The target was bacterial Endonuclease III: MRNKKSEAARLEKILALLKGPEEEPKPGLVFGSPWELLVSTILSAQCTDKRVNATTPALFARFPGPEELASAKVAEVEEIIRSIGLFRNKARNIVEAAKAVVRDHKGEVPSAREELEALPGVGRKTASVVLSQGFNVPAFAVDTHVGRVCYRLGFSRSKAPPEVEKSVTALLPEEKWRSAHLILIRHGRAICTARTPKCPVCPVLELCPRVGLGKLL

The starting binder was this nanobody, numbered sequentially along its chain: QVQLQESGGGLVQAGGSLRLSCAASGTLSGIIAYGWYRQAPGKEREFVAAIRNTGGTSYADSVKGRFTISRDNAKNTVYLQMNSLKPEDTAVYYCAVYKPSPSYLGIYEYWGQGTQVTVSS

Predicted starting complex, target first:
């Protein structure tokens, strides 16, 4: 419940320190189009970007676009993505998403949130990723890493994605939302991990109230 | 990409002092923190101290008040001043550097070869 102006300033300072001088944040998933990003993001649920990136070249070689995947046998898709967790549901979802894109959107991934969220296997987090990373439409995606980091930093009263999204977007101008997501998810994966966060080497430790954490060491 | 060279270890009597140095070379931009760790024979490596790129420091409880970490940015060197040494401080001391990965969402850890500190009673 801090002053909104002072909390916005603290968040901007945190993001600057986490970004660092050399490295512009980049998406972890490898993709060549909004369609590839949509598919890859559905596959990435409860799965590492590394595993998804190792799998999607074969998938897109066999099914280059939504038309090809819409006509696919689900069993063939399952075989290609078998190494990905929850592959049966994900295979069904990406085939059905492809059918919806072909049928309802003339084979082009929609750039409107409501239309994206209507696609099978696409919730708010996936829609926000596609909007921000595929279309440069302002959106702030919240996954478990971003939720954890924002809660521990004291920007949200809970880790719940709707509350985290509301709290962070109220503190930042729209043009910073995409970069904030990428900076925060990197931090959550590398330093502010779910188990045994690396607080002694965290560049924002002095700005962090460490909400929900025990002794530093 | 980052090379670390520790020095300053040796044999010292309990109650004495040593100053460890860790010289860093290579591609040093983007480093977020330096750390000192130690490993006694038959034990796991444990955290000793860290200094962040902001200048903030952290210490393990076992060394608080006795050890001080510092850095000299002009020399790209991190120091560990060890005072009031105890036999329990006997270990190989390692310098570490933390740097965000440019290619993947992750963090690189670079380690030195270690320097022996022996505290006799």
């Amino acid at each position: 419940m801090r002053n909104k102006k002072s909390e916005a300033a603290r968040l901007e300072k945190i993001l600057a320190l986490l970004k660092g001088p050399e490295e512009e944040p980049k998406p972890g998933l490898v993709f060549g189009s909004p369609w590839e990003l949509l598919v890859s993001t559905i596959l990435s649920a409860q799965c590492t970007d590394k595993r998804v990136n190792a799998t999607t070249p074969a998938l897109f070689a066999r099914f280059p676009g939504p038309e090809e995947l819409a006509s696919a046998k689900v069993a063939e898709v399952e075989e290609i993505i078998r190494s990905i967790g929850l592959f049966r549901n994900k295979a069904r979802n990406i085939v059905e998403a492809a059918k919806a894109v072909v049928r309802d959107h003339k084979g082009e991934v929609p750039s409107a949130r409501e239309e994206l969220e209507a696609l099978p296997g696409v919730g708010r987090k996936t829609a926000s990723v596609v909007l921000s990373q595929g279309f440069n439409v302002p959106a702030f995606a919240v996954d478990t890493h971003v939720g954890r980091v924002c809660y521990r930093l004291g920007f949200s009263r809970s880790k719940a994605p709707p509350e985290v999204e509301k709290s962070v977007t109220a503190l930042l101008p729209e043009e910073k939302w995409r970069s904030a997501h990428l900076i925060l998810i990197r931090h959550g994966r590398a330093i502010c991990t779910a188990r045994t966060p690396k607080c002694p080497v965290c560049p924002v430790l002095e700005l962090c109230p460490r909400v929900g954490l025990g002794k530093l060491l | 990409q980052v090379q670390l060279q520790e020095s300053g270890g040796g044999l010292v009597q309990a109650g004495g002092s040593l100053r460890l140095s860790c010289a860093a070379s290579g591609t040093l931009s983007g480093i977020i923190a330096y750390g000192w760790y130690r490993q006694a024979p038959g034990k796991e490596r444990e955290f000793v101290a860290a200094i962040r790129n902001t200048g903030g420091t952290s210490y393990a409880d076992s060394v608080k008040g006795r050890f001080t970490i510092s850095r000299d940015n002009a020399k790209n060197t991190v120091y560990l001043q060890m005072n009031s040494l105890k036999p329990e401080d006997t270990a190989v001391y390692y310098c570490a550097v933390y740097k965000p990965s440019p290619s993947y969402l992750g963090i690189y850890e670079y380690w030195g070869q270690g320097t022996q500190v022996t505290v006799s009673s």

All structures and effects on binding described here were computed, and none has been tested by experiment.

The first variant, L105I in the binder's CDR3, was expected to leave binding as it was. Leu105 had made no steady contact with the target, whereas Ile105 lay against the target's Arg189. Moving the branch point of a hydrophobic side chain thus produced a contact but no evident benefit, and leucine stayed.

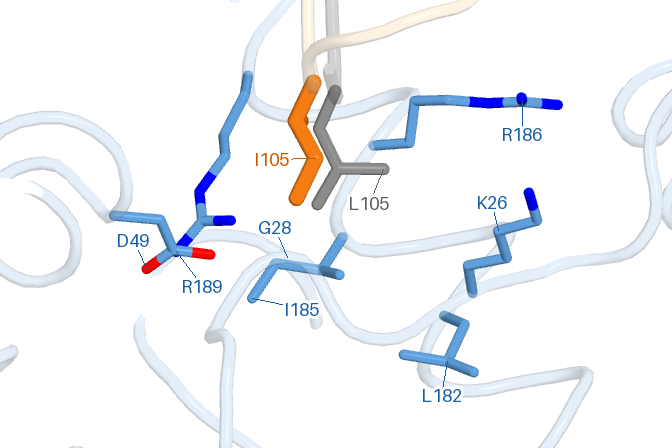
L105I, with the old side chain in gray, the new one in orange and target residues in blue, including Leu182, Arg186 and Arg189. These views use one predicted model apiece and draw its polar contacts as dashes; the text goes by what most predictions agree on, which may be fewer bonds.

G106S, in the prediction, rendered the binder neither more nor less potent at binding the target. Gly106 in CDR3 had grazed the target's Ala190, and serine brushed both Ala190 and Arg186, while the binder's Leu105 settled against the target's Gly28. There seemed to be room for a small side chain, but its hydroxyl found no hydrogen bond to the target. The edit was not kept.

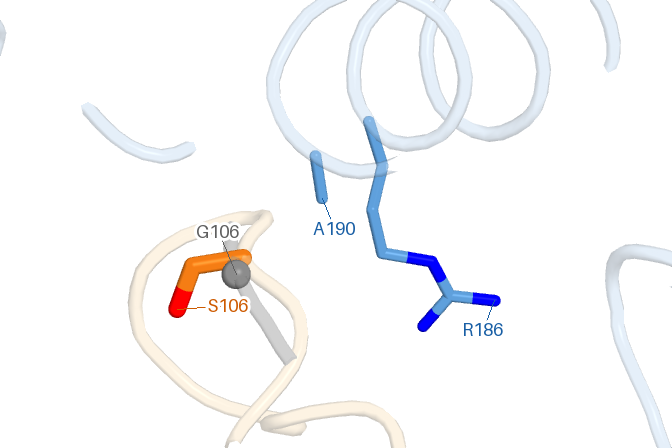
G106S beside the target's Arg186 and Ala190.

From what the model said, S101T likely had no effect on binding. Ser101 in CDR3 had no lasting target contact, and Thr101 formed a hydrogen bond through its backbone to the target's Arg186. That bond did not directly use the new side chain, and it apparently added little. The starting sequence remained the best design so far.

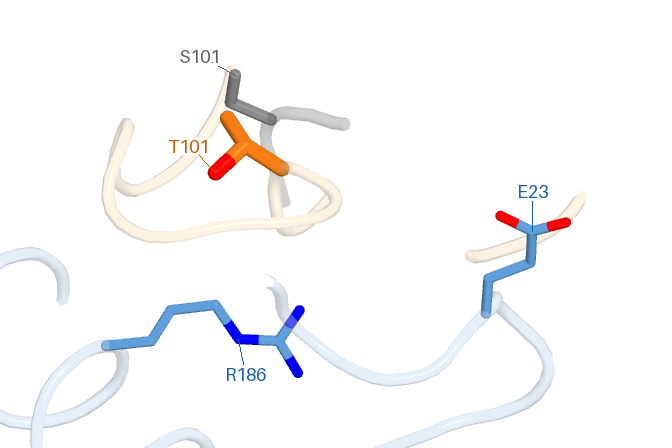
S101T with the target's Glu23 and Arg186.

P102G was expected to leave the strength of the complex unchanged. Pro102 in CDR3 had not steadily engaged the target. Gly102 made a backbone-to-backbone hydrogen bond with the target's Lys26, and the backbone of the binder's Ser101 bonded to the target's Arg186. Glycine frees a loop to reach such partners, but a looser loop costs more to order, and the effects may have cancelled. Proline was retained.

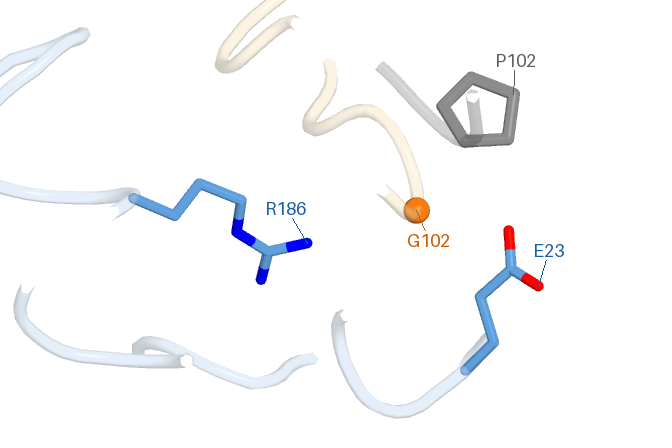
P102G with the target's Glu23 and Arg186.

P100I was expected to improve binding. Pro100 in CDR3 had only skimmed the target's Arg186, while Ile100 kept that light touch and also reached the target's Leu18, Lys19 and Gly20, where a helix gives way to a loop. The larger hydrophobic side chain may have filled this space better, although such faint contacts left the cause uncertain. This variant became the best design so far, and Ile100 was carried forward.

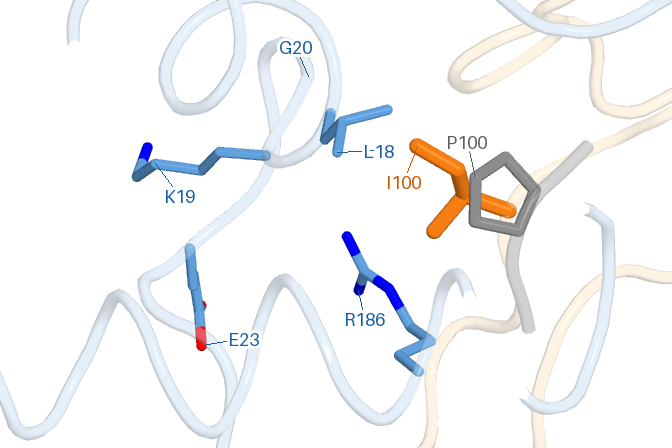
P100I among the target's Leu18, Lys19, Gly20 and Arg186.

R52K was predicted to render the binder far less potent at binding the target. Arg52 in CDR2 had hydrogen-bonded to the backbone of the target's Pro200, lain along Pro200, Val201, Cys202 and Leu205, and formed a salt bridge with Glu206. Lysine kept the salt bridge but lost the hydrogen bond and rested on Val201 and Pro203. The binder's Ser58 picked up a bond to the Pro200 backbone, while its Ala50 lost contact with that proline. Positive charge alone was evidently not enough, which suggested that the site favored arginine's flat guanidinium group and its array of donors. Arginine stayed.

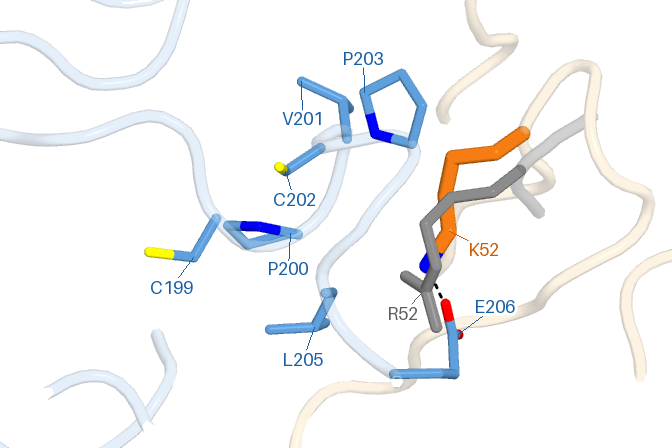
R52K against the target's Pro200, Val201, Cys202, Pro203, Leu205 and Glu206.

According to the model, S29Y likely made no difference to binding. Ser29 in CDR1 had just reached the target's Glu22, and the tyrosine leaned on it more fully. Covering a charged loop residue with an aromatic ring probably offered little hydrophobic reward, and the edit was dropped.

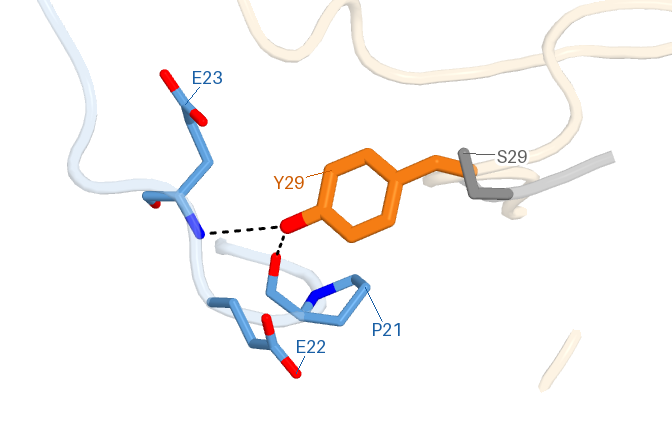
S29Y near the target's Pro21, Glu22 and Glu23.

R52T was expected to weaken the complex with the target. Threonine touched the target's Val201 and Pro203 but, being short and uncharged, reproduced neither arginine's hydrogen bond to the Pro200 backbone nor its salt bridge with Glu206. The binder's Ala50 again came away from Pro200. These losses plausibly accounted for the decline, though the contacts did not explain why lysine, which kept the salt bridge, had suffered more. The edit was rejected.

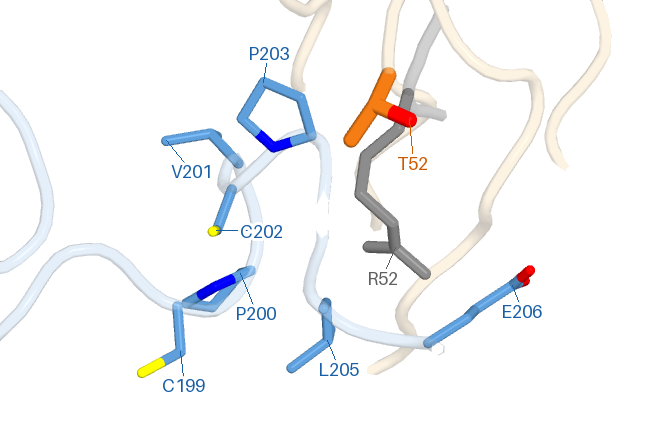
R52T with the target's Pro200, Val201, Pro203 and Glu206.

L105N was expected to improve binding. Where Leu105 had found no steady partner, Asn105 hydrogen-bonded to the backbone of the target's Leu182 and to Arg186, and nestled against both helix residues. The binder's Ile107 also gained contact with Arg186. An amide can both donate and accept hydrogen bonds, which the side chains of leucine and isoleucine cannot, and this probably explained why asparagine helped where isoleucine had not. The best design so far now carried P100I and L105N.

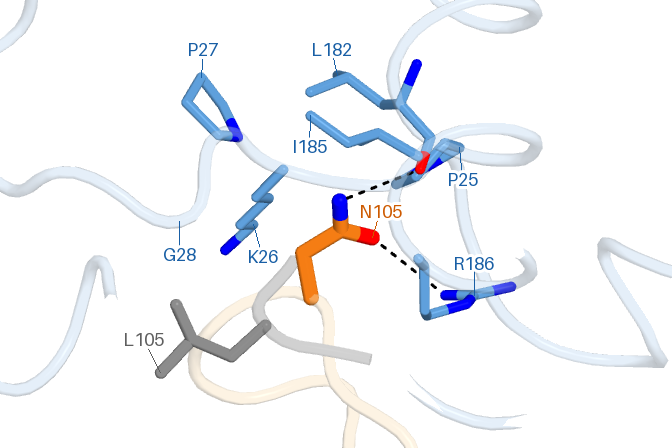
L105N near the target's Leu182, Ile185 and Arg186, with the old binder laid onto the new pose.

A33G, as modelled, made the binder neither more nor less potent at binding the target. Removing the methyl group of Ala33 in CDR1 ended its contact with the target's Val201. Elsewhere, the target's Lys198 lost its salt bridge with the binder's Glu109 and gained contact with the binder's Tyr98. Either the lost interactions were minor or the new one offset them. Alanine was kept.

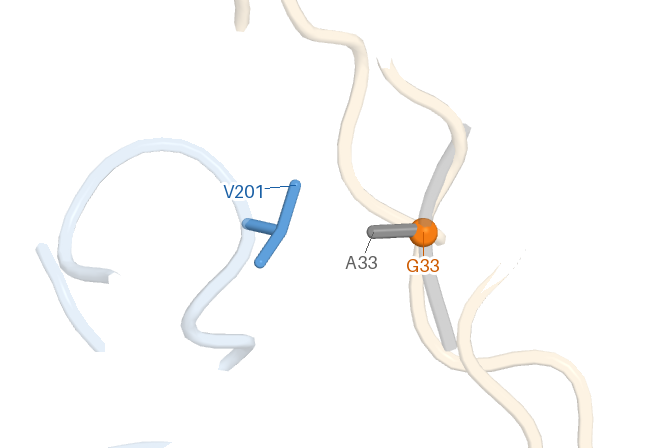
A33G beside the target's Val201.

From what the model said, R52Y likely diminished binding greatly. The variant could not be placed on the target with confidence, so no contacts could be assigned to Tyr52. A rigid, neutral ring would be unable to replace arginine's salt bridge with the target's Glu206 and might fit poorly along Pro200 to Leu205, but that remained an inference from chemistry. The edit was discarded.

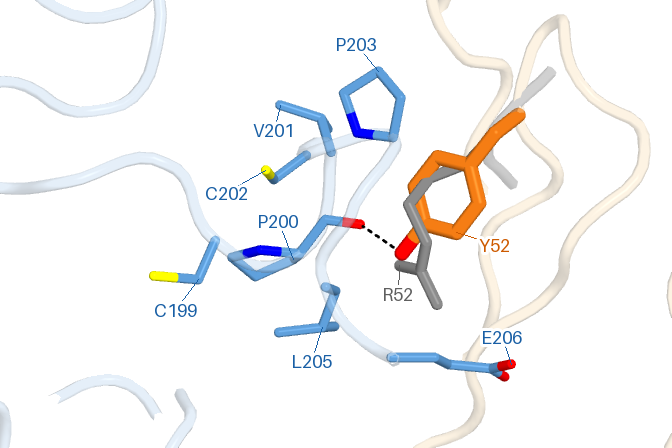
R52Y with the target's Pro200, Val201, Cys202, Leu205 and Glu206.

A33I was expected to weaken the complex. Isoleucine kept alanine's contact with the target's Val201 and added Pro203, but its neighbors rearranged. The binder's Arg52 moved its hydrogen bond from the backbone of the target's Pro200 to that of Cys202 and met Pro203, and the binder's Phe47 gained contact with Val201. Meanwhile, the binder's Ile32 and Ala50 parted from the target's Ile191 and Pro200, respectively. Since glycine had been tolerated, excess bulk was the likely problem, and Ala33 stayed.

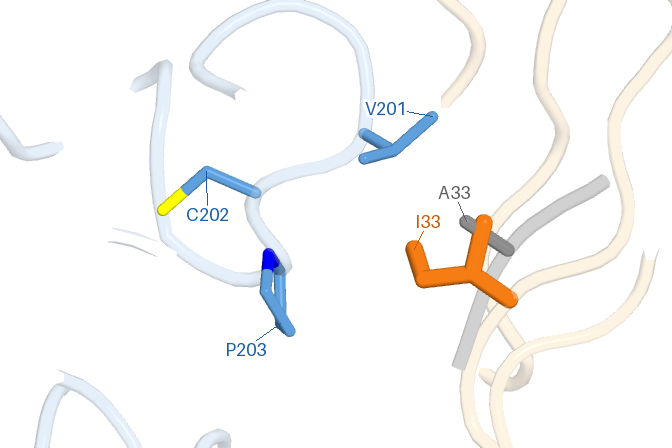
A33I against the target's Val201, Cys202 and Pro203.

I100A was expected to weaken binding severely. In the best design so far, with Asn105 present, Ile100 sat against the target's Arg186. Alanine only grazed Arg186 and Glu22 of the target, and the binder's Ile107 lost its hold on Arg186 as well. Together with isoleucine's earlier advantage over proline, this suggested that bulk at position 100 helped seat CDR3 around the long arginine side chain. Isoleucine was retained.

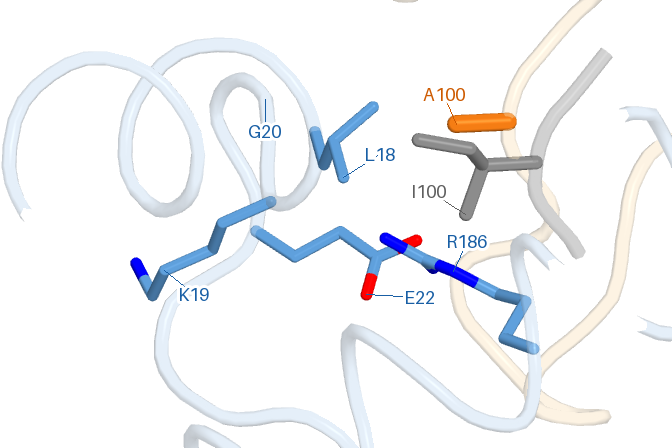
I100A among the target's Leu18, Lys19, Gly20, Glu22 and Arg186.

S103R was predicted to render the binder more potent at binding the target. Neither serine nor arginine at this CDR3 position made a steady target contact, so the contacts did not explain the gain. A change in loop shape or in longer-range electrostatics was possible but not demonstrated. The edit joined P100I and L105N in the best design so far.

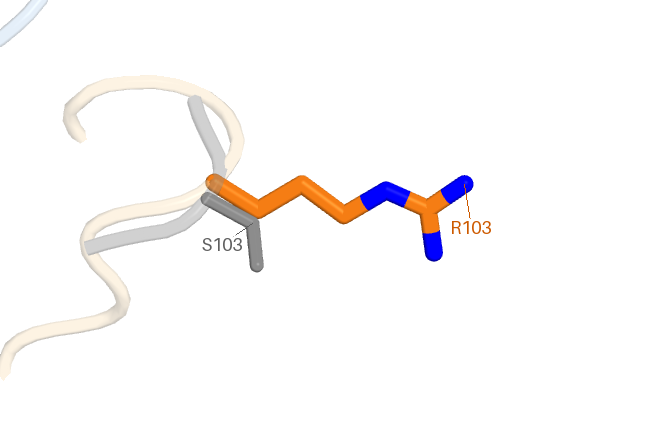
S103R, with no target residue close enough to be drawn.

By the model's account, N53R likely had no effect on binding. Asn53 in CDR2 had lightly touched the target's Pro203, whereas arginine stretched across to hydrogen-bond with the backbone of the target's Leu17 and Lys19. The binder's Ile100 also closed onto the target's Gly20. The cost of immobilizing and desolvating a long, charged side chain may have consumed what the bonds provided. The edit was not carried forward.

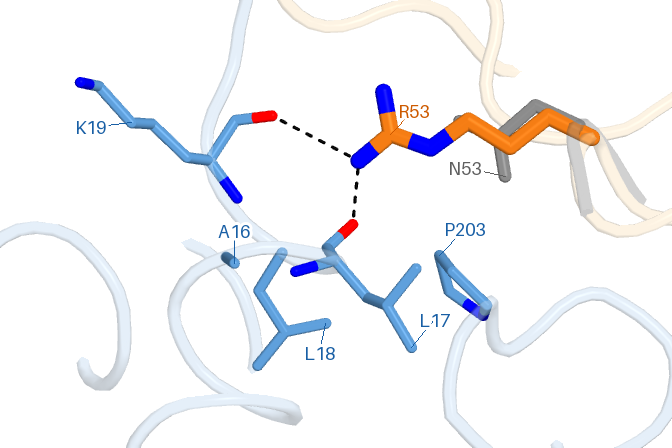
N53R with the target's Leu17, Lys19 and Pro203.

I107D was expected to weaken the complex with the target. Ile107 in CDR3 had covered the target's Arg186, Ala190 and Ile191, while aspartate made no steady contact, even with the arginine. The binder's Asn105 lost its hydrogen bonds to the target's Leu182 and Arg186, along with its close fit against Arg186. New interactions appeared, a backbone hydrogen bond from the binder's Ser101 to Arg186 and both a backbone bond and close contact between its Pro102 and the target's Lys26, but they did not compensate. A carboxylate probably suited this largely nonpolar helix surface poorly and displaced the loop. Ile107 stayed.

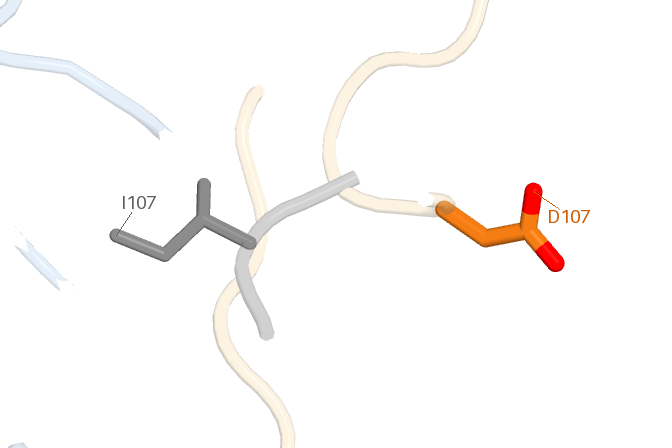
I107D, with the old binder laid onto the new pose and no target residue near enough to be drawn.

The best design overall combined P100I, L105N and S103R, had a confidently modelled interface, and was predicted to bind far better than the start: QVQLQESGGGLVQAGGSLRLSCAASGTLSGIIAYGWYRQAPGKEREFVAAIRNTGGTSYADSVKGRFTISRDNAKNTVYLQMNSLKPEDTAVYYCAVYKISPRYNGIYEYWGQGTQVTVSS

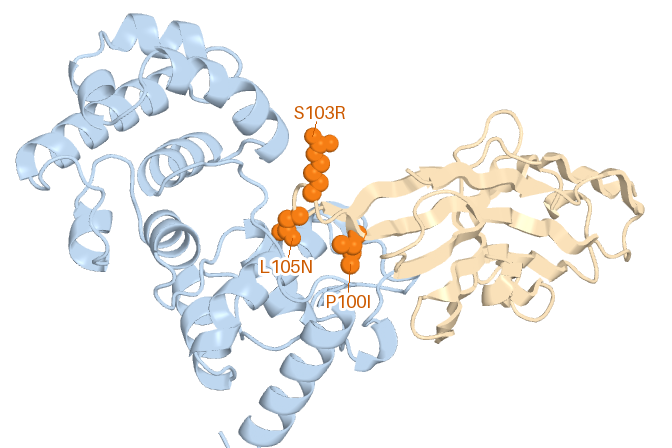
The whole final complex, with the target in pale blue, the binder in pale orange and the side chains that differ from the start as orange spheres.

The predictions favored a binder that held two parts of this target. On the target's stretch from Lys198 to Glu206, they called for arginine at binder position 52, which combined a backbone hydrogen bond, close packing and a salt bridge. Lysine, threonine and tyrosine all fell short. Around it, the binder's Ile32, Phe47, Ala50, Ser58 and Tyr98 covered the nonpolar patch formed by the target's Pro200, Val201 and Pro203, and its Asp61 and Glu109 paired with the target's Lys215 and Lys198, though none of these binder positions was varied. Binder position 33 did best when small, as alanine or glycine.

On the target's helix from Leu182 to Ile191, the predictions favored hydrophobic bulk at binder positions 100 and 107, supplied by isoleucine, and a hydrogen-bonding asparagine at 105, all gathered around the target's Arg186. They also favored arginine at binder position 103, for no visible reason, while added contacts from positions 29, 53, 101 and 102 brought no predicted gain. The changes they argued against in the binder were replacing Arg52, crowding position 33, shrinking Ile100 and putting a negative charge at position 107.